# Tuning a minibinder against a Rosistilla response regulator domain

The surface our binder covers combines a loop, the helix that follows it, and a neighbouring strand with a loop of its own. It mixes exposed leucine, phenylalanine and methionine side chains with polar and charged ones. The target is a response regulatory domain-containing protein from Rosistilla, and the binder is a helical miniprotein of 68 residues.

Target sequence: MMPHALLLSTDLFFASRIKSAATEAGYEMSMGKSVEKVTLKDDLRVVIVDLATTGSTVEAISEHIHQQTPTAKLIAFGPHVQTGRLDAAREAGFDLVLTRGQLDRGLSQLFPEL

Starting binder: SNELEGATLEDLERMLRELRAIFEAQPDKAKFAQAVLFGIEYARNPDIDDEIKRRQLRGFIRSLRAQQ

A model of the two together, with the target as the first chain:
């Protein structure tokens, strides 16, 4: 059974790159827009949130994940100019908050070591 | 309807030959195949609006075709 990652994003370019990194890390990955509408898979280890395109607030995501799979790592990323969204993710208790550039340089580091 | 509605057998064969040619030209065929399969999975995602899918897929497919 492979560990699972969830990506909350509608941006297919970022999603494709993140999927490639997930595969290299030994993860299966699911994708959706809104945390309330996705099925949380067994062995969910990380949730990656695209702040620019997600359909849920960071508070709703944090609450939903902490209730259902409290051990999952929460990572958010977004455009560096959207400081309000980046700050909101930090205040909601996400474990890591990245700019898009930081995400691109650290794709392999998104996935907890197995 | 999609753009394949009303396509002749010749049109469909031509499209398959074009897809094979793009695939054969890739320096990393496995990575290209993975990207295409992920695009198909994205297209079937019920949580993403059709308008968003069309915009994202159009750009994504154009980018994949430009990798020749």
């Amino acid at each position: 059974m492979m560990p699972h990652a969830l990506l909350l994003s509608t941006d297919l370019f970022f999603a494709s790159r993140i999927k490639s990194a997930a595969t290299e890390a030994g993860y299966e990955m699911s994708m959706g827009k809104s945390v309330e509408k996705v099925t949380l898979k067994d062995d969910l280890r990380v949730v990656i949130v695209d702040l620019a395109t997600t359909g849920s607030t960071v508070e709703a995501i944090s609450e939903h994940i902490h209730q259902q799979t409290p051990t999952a790592k929460l990572i958010a990323f977004g455009p560096h100019v959207q400081t309000g969204r980046l700050d909101a993710a930090r205040e909601a208790g996400f474990d890591l908050v990245l700019t898009r550039g930081q995400l691109d340089r650290g794709l392999s580091q998104l996935f907890p070591e197995l | 309807s999609n753009e394949l509605e009303g396509a002749t057998l010749e049109d469909l064969e031509r499209m398959l030959r074009e897809l094979r040619a793009i695939f054969e030209a890739q320096p990393d065929k496995a990575k290209f195949a993975q990207a295409v399969l992920f695009g198909i999975e994205y297209a079937r995602n019920p949580d993403i609006d059709d308008e968003i899918k069309r915009r994202q897929l159009r750009g994504f497919i154009r980018s994949l075709r430009a990798q020749q």

All structures and binding effects here come from computation, not measurement. Each step makes substitutions in the baseline, the best design so far, and is compared with it.

## Step 1: D47E/L57A

With D47E/L57A, the binder is predicted to hold the target less firmly. Its longer Glu47 keeps the loop's hydrogen bonds to the backbone of target Lys33 and Ser34, but loses contact with Lys37. On binder helix 4, Ala57 no longer reaches target Leu12, and the salt bridge from binder Asp49 to Lys33 also disappears. Either substitution could be responsible.

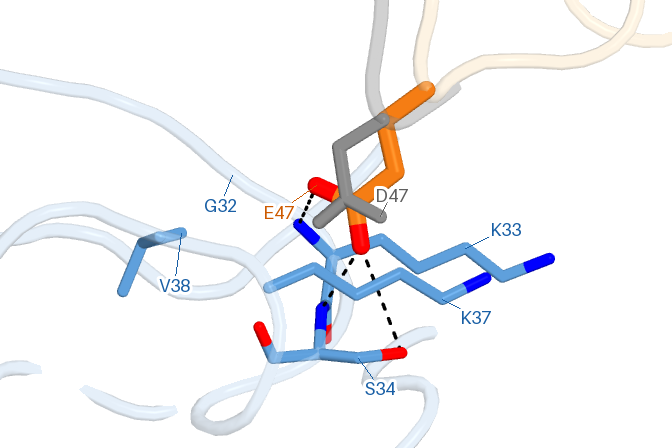
D47E beside target Lys33, Ser34 and Lys37, with the old side chain gray, the new one orange and target residues blue. These views use one predicted model apiece and draw its polar contacts as dashes; the text goes by what most predictions agree on, which may be fewer bonds.

## Step 2: Q34R/A35K

For Q34R/A35K, predicted binding is steady. On binder helix 3, Arg34 gives up glutamine's hydrogen bond to target Thr23, while Lys35 only grazes target Ser16, as alanine did. That hydrogen bond appears dispensable. The baseline stays.

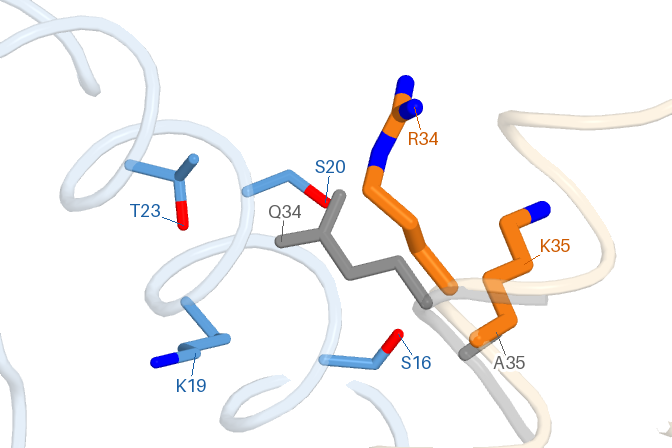
Q34R/A35K near target Ser16, Lys19, Ser20 and Thr23.

## Step 3: F38W/Y42L/F60Q

The F38W/Y42L/F60Q variant shows far poorer predicted binding, with no reliable bound arrangement. All three original aromatic rings lie against target Leu12, and binder Phe38 also covers Ala15, Ser16, Lys19 and Met29. Enlarging one, shrinking another and making the third polar probably disrupts this hydrophobic core.

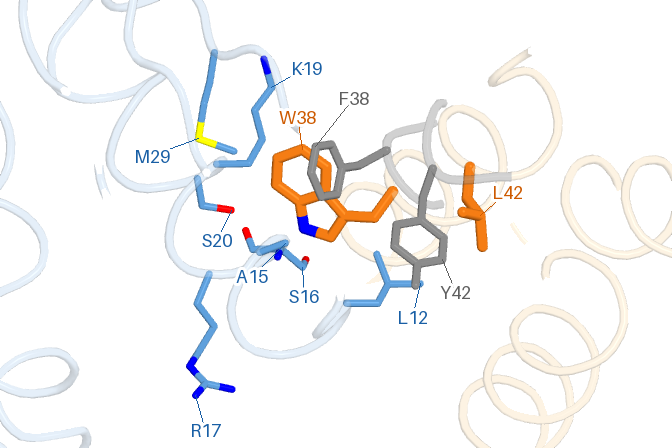
F38W/Y42L laid onto the baseline pose, near target Leu12, Ala15, Lys19 and Met29.

## Step 4: D49P/Q56L/L57Y

The D49P/Q56L/L57Y variant is predicted to associate much less readily, and its placement is uncertain. Proline cannot form Asp49's salt bridge to target Lys33. Leucine lacks the amide with which Gln56 can hydrogen-bond to the target's Leu12 backbone, and Tyr57 adds bulk beside that same leucine.

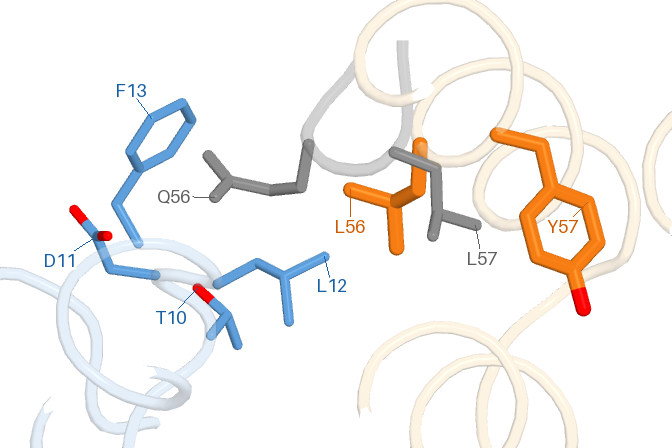
Q56L/L57Y laid onto the baseline pose, by target Asp11, Leu12 and Phe13.

## Step 5: Q34V/I52R/S63Q

Q34V/I52R/S63Q undermines the modelled interaction. Binder Val34 settles against target Lys19 and Arg52 gains a hydrogen bond to Thr10, but Gln63 loses most of serine's contact with Phe13. The bridge from binder Asp49 to target Lys33 also goes, perhaps because arginine brings positive charge near that lysine.

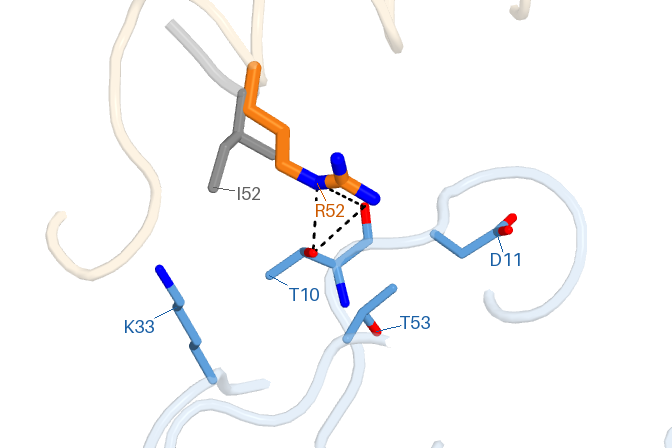
I52R near target Thr10, Asp11 and Lys33.

## Step 6: A35G/I48L/L57Q

A35G/I48L/L57Q makes the predicted hold far looser, leaving no trustworthy pose. Glycine can destabilize helix 3, Leu48 reshapes a side chain that rested on target Thr10, and Gln57 puts a polar group where leucine met target Leu12. Any of these could contribute.

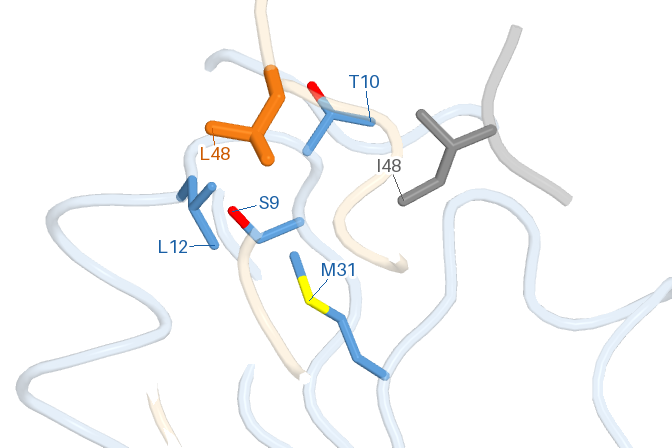
I48L laid onto the baseline pose, near target Thr10, Leu12 and Met31.

## Step 7: Y42L/Q56S

With Y42L/Q56S, the binder is expected to grip much less firmly, and no dependable complex emerges. Binder Tyr42 normally spans target Thr10, Leu12 and Met31, hydrogen-bonding to the Thr10 backbone. Leucine has neither its ring nor its hydroxyl, and serine is probably too short to replace Gln56 at the Leu12 backbone.

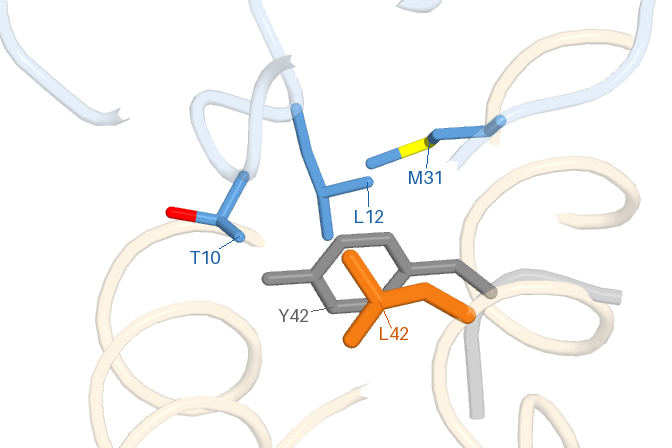
Y42L with target Thr10, Leu12 and Met31.

## Step 8: Y42V/G59R

For Y42V/G59R, computed binding is far lower, again without a reliable pose. Valine offers much less surface than the binder's tyrosine. Arginine, meanwhile, may crowd target Phe13, which binder Gly59 only brushes.

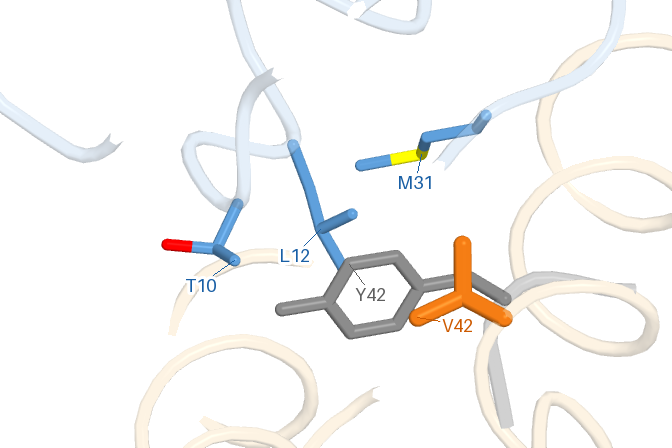
Y42V with target Thr10, Leu12 and Met31.

## Step 9: Q34E/Y42V/I52T

The Q34E/Y42V/I52T variant shows poorer predicted binding. Here Val42 does sit on target Leu12 and Met31, so valine alone need not prevent docking, but it loses Thr10. Binder Thr52 contacts Thr10 and hydrogen-bonds to Lys33, while Glu34 leaves Thr23. Binder Asp47 trades its hydrogen bonds at Lys33 and Ser34 for contact with Val38, suggesting a shifted loop.

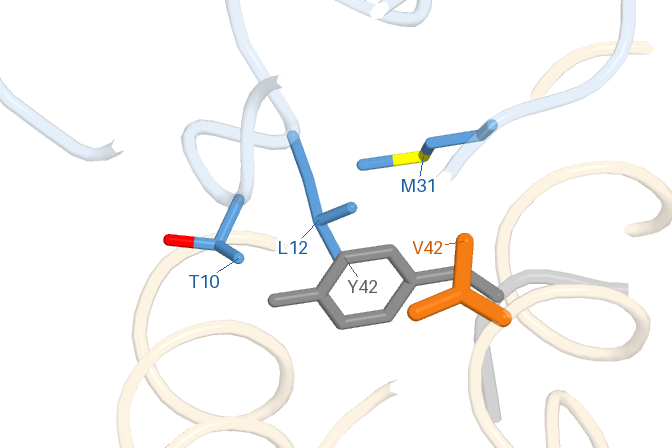
Y42V shown against target Thr10, Leu12 and Met31.

## Step 10: Y42F/N45T/F60V

The Y42F/N45T/F60V variant is predicted to associate about as readily as the baseline, which is retained. Binder Phe42 still covers target Thr10, Leu12 and Met31, suggesting that the ring matters more than the hydroxyl. Thr45 loses asparagine's hydrogen bond to the Met31 backbone. Val60 keeps Leu12 but releases Ser16, and binder Leu57 slips off Leu12, all at little apparent net cost.

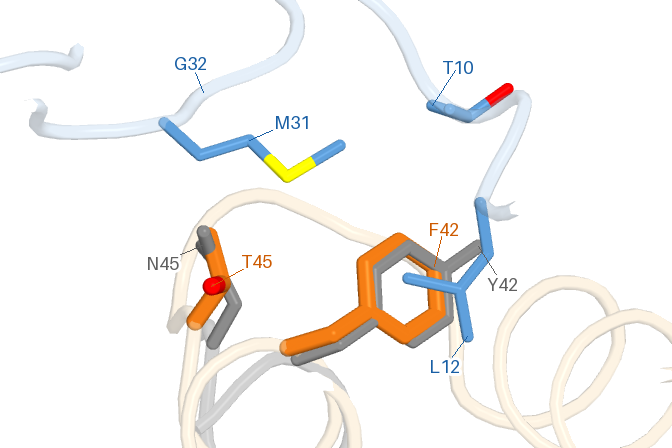
Y42F/N45T beside target Thr10, Leu12, Met31 and Gly32.

## Step 11: E13I/Q34E/L37A

E13I/Q34E/L37A greatly reinforces the predicted interaction and becomes the baseline. The substituted residues' contacts do not explain why: binder positions 13 and 37 make no lasting contact before or after, and Glu34 drops the hydrogen bond to target Thr23.

The binder's helices may settle differently. In this design, its Phe38 also reaches target Met31, and its Lys31 forms a salt bridge with Glu24.

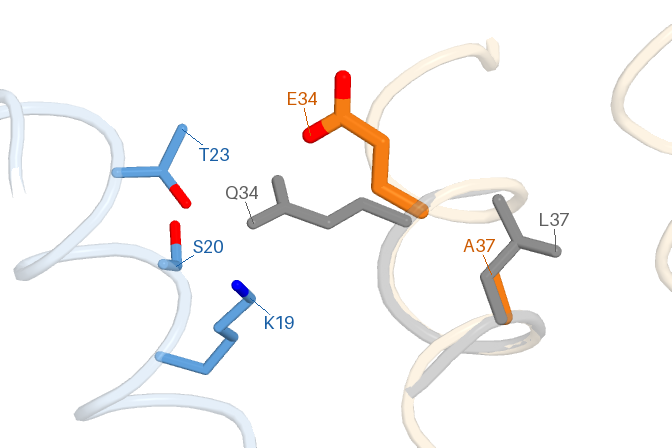
Q34E/L37A near target Lys19, Ser20 and Thr23.

## Step 12: F38G/Q56W

F38G/Q56W leaves the predicted hold much looser, with no credible placement. Glycine removes the binder's broadest contact, the ring reaching from target Leu12 to Met31. Tryptophan puts a bulky ring where Gln56 fitted against target Asp11 and Leu12.

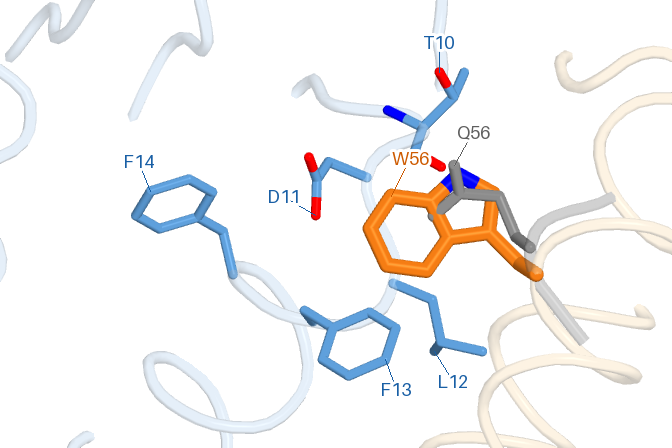
Q56W laid onto the baseline pose, near target Asp11, Leu12 and Phe13.

## Step 13: F38Y/N45L/I52W

With F38Y/N45L/I52W, the modelled grip is far weaker. Binder Tyr38 loses target Met29 and Met31, perhaps because its hydroxyl suits these nonpolar neighbours poorly. Leu45 touches Met31 but lacks the backbone hydrogen bond.

Trp52 gains hydrogen bonds to target Thr10, and binder Asp47 pairs with Lys37. These do not compensate, and the binder also loses Asp49's bridge to Lys33 and Ser63's contact with Phe13.

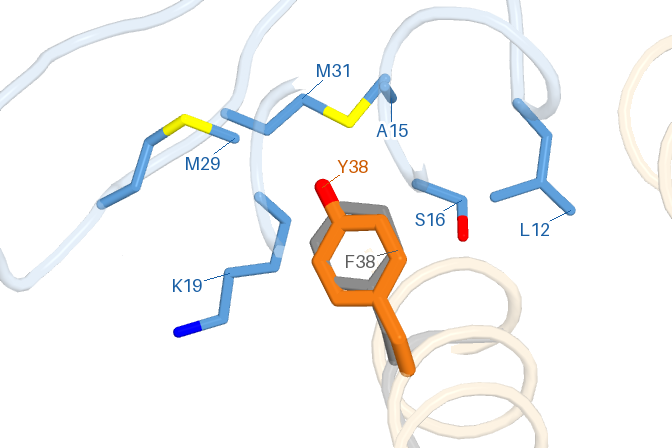
F38Y among target Leu12, Lys19, Met29 and Met31.

## Step 14: G39D/Q56E

For G39D/Q56E, predicted binding is much lower. Binder Glu56 preserves the hydrogen bond to the target's Leu12 backbone but brings negative charge close to Asp11. Binder Asp39 presses another carboxylate against the nonpolar Leu12. Charge repulsion and the cost of shedding water are both plausible causes.

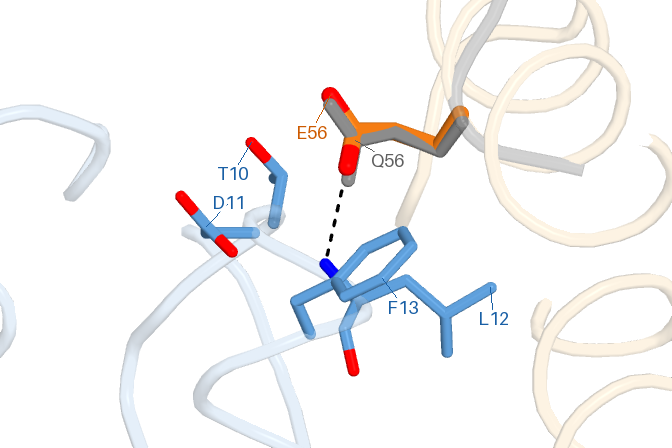
Q56E beside target Asp11 and Leu12.

## Step 15: K31M/I52A

The K31M/I52A variant shows far poorer computed binding. Uncharged Met31 on the binder cannot keep lysine's salt bridge to target Glu24. Ala52 loses isoleucine's faint contact with target Lys33 and only skims Thr10. The bridge is the more obvious loss, though it is not tested alone.

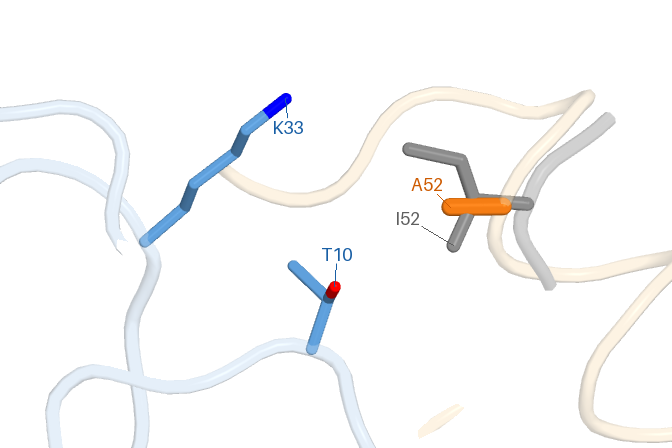
I52A near target Thr10 and Lys33.

## Step 16: D47Y/Q56Y

The D47Y/Q56Y variant is expected to associate far less readily, and no convincing complex forms. Binder Asp47 had hydrogen-bonded to the backbone of target Lys33 and Ser34, and Gln56 to that of Leu12. Bulky tyrosines probably cannot reproduce these close polar fits.

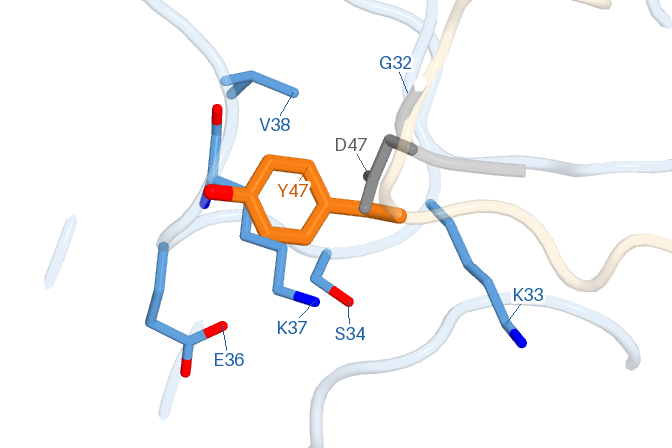
D47Y laid onto the baseline pose, by target Lys33, Ser34 and Lys37.

## Step 17: A35K/I48V

A35K/I48V sharply undermines the predicted interaction, although the contacts offer little explanation. Binder Lys35 still grazes target Ser16, Val48 still rests on Thr10, and Glu34 even gains a hydrogen bond to Thr23. A35K appeared tolerated in step 2, which casts suspicion on the shorter valine, but the surrounding sequence differed there.

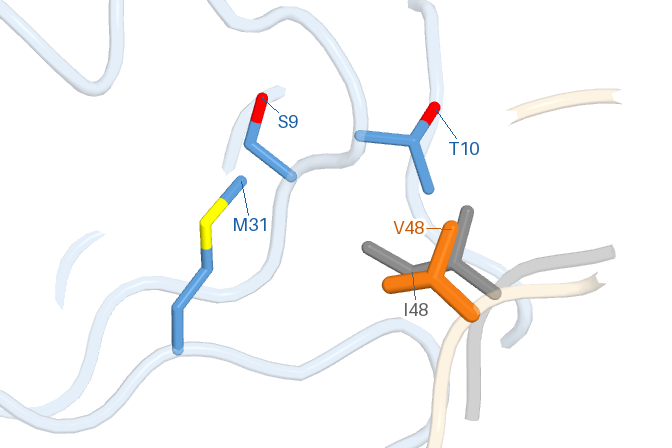
I48V near target Ser9, Thr10 and Met31.

## Step 18: F32A/G59A

F32A/G59A tightens the predicted hold and becomes the baseline. Binder Ala59 sets a methyl group against target Phe13, which glycine scarcely reached, and alanine also favors a helix. Position 32 makes no lasting target contact either way. Ala59 is the more visible explanation, but an indirect contribution from Ala32 remains possible.

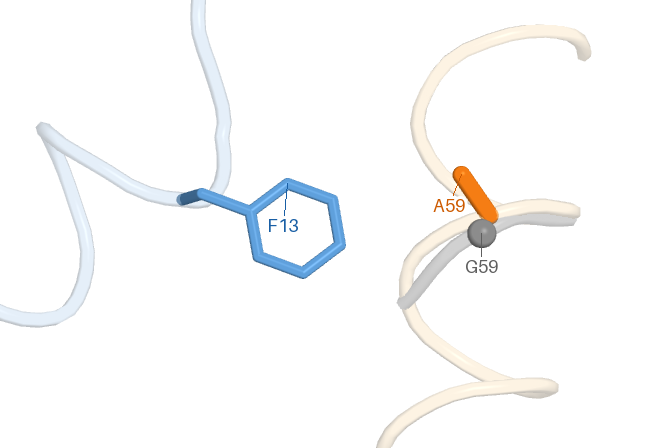
G59A beside target Phe13.

## What this target wants from a binder

The best design carries E13I/Q34E/L37A and F32A/G59A. It is predicted to bind far better than the start, with a confidently modelled interface.

Final binder: SNELEGATLEDLIRMLRELRAIFEAQPDKAKAAEAVAFGIEYARNPDIDDEIKRRQLRAFIRSLRAQQ

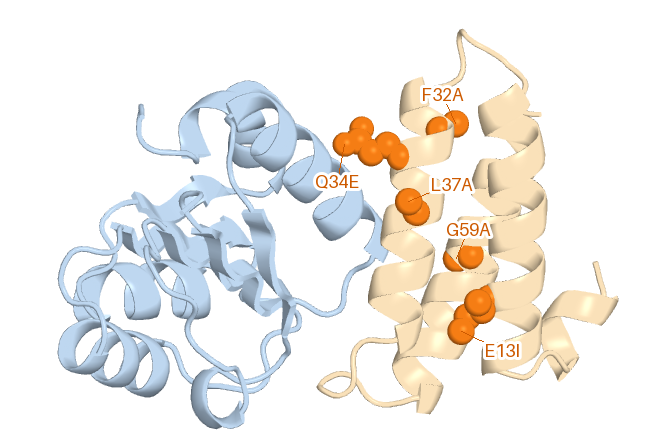
The final complex, with the target pale blue, the binder pale orange and side chains that differ from the start as orange spheres.

The predictions favor hydrophobic cover around target Leu12. The binder supplies it with phenylalanine at 38, reaching both Met29 and Met31, and an aromatic ring at 42, either tyrosine or phenylalanine. Leu57 and Phe60 complete the cover, though valine at 60 is tolerated in one combination. Small side chains at 59 and 63 sit against target Phe13, and isoleucines at 48 and 52 meet Thr10.

Around this core, the models favor neutral Gln56 at the target's Leu12 backbone, along with two salt bridges: binder Lys31 to target Glu24, and binder Asp49 to target Lys33. Hydrogen bonds from binder positions 34 and 45 look more expendable.

The predictions disfavor acidic groups beside target Asp11 or Leu12, bulky rings at binder positions 47 and 56, and losing the ring at 38 or 42. Since every substitution comes with others, these preferences are inferences. Residues away from the interface deserve attention too, as the largest predicted gain comes from positions that make no lasting contact in the improved design.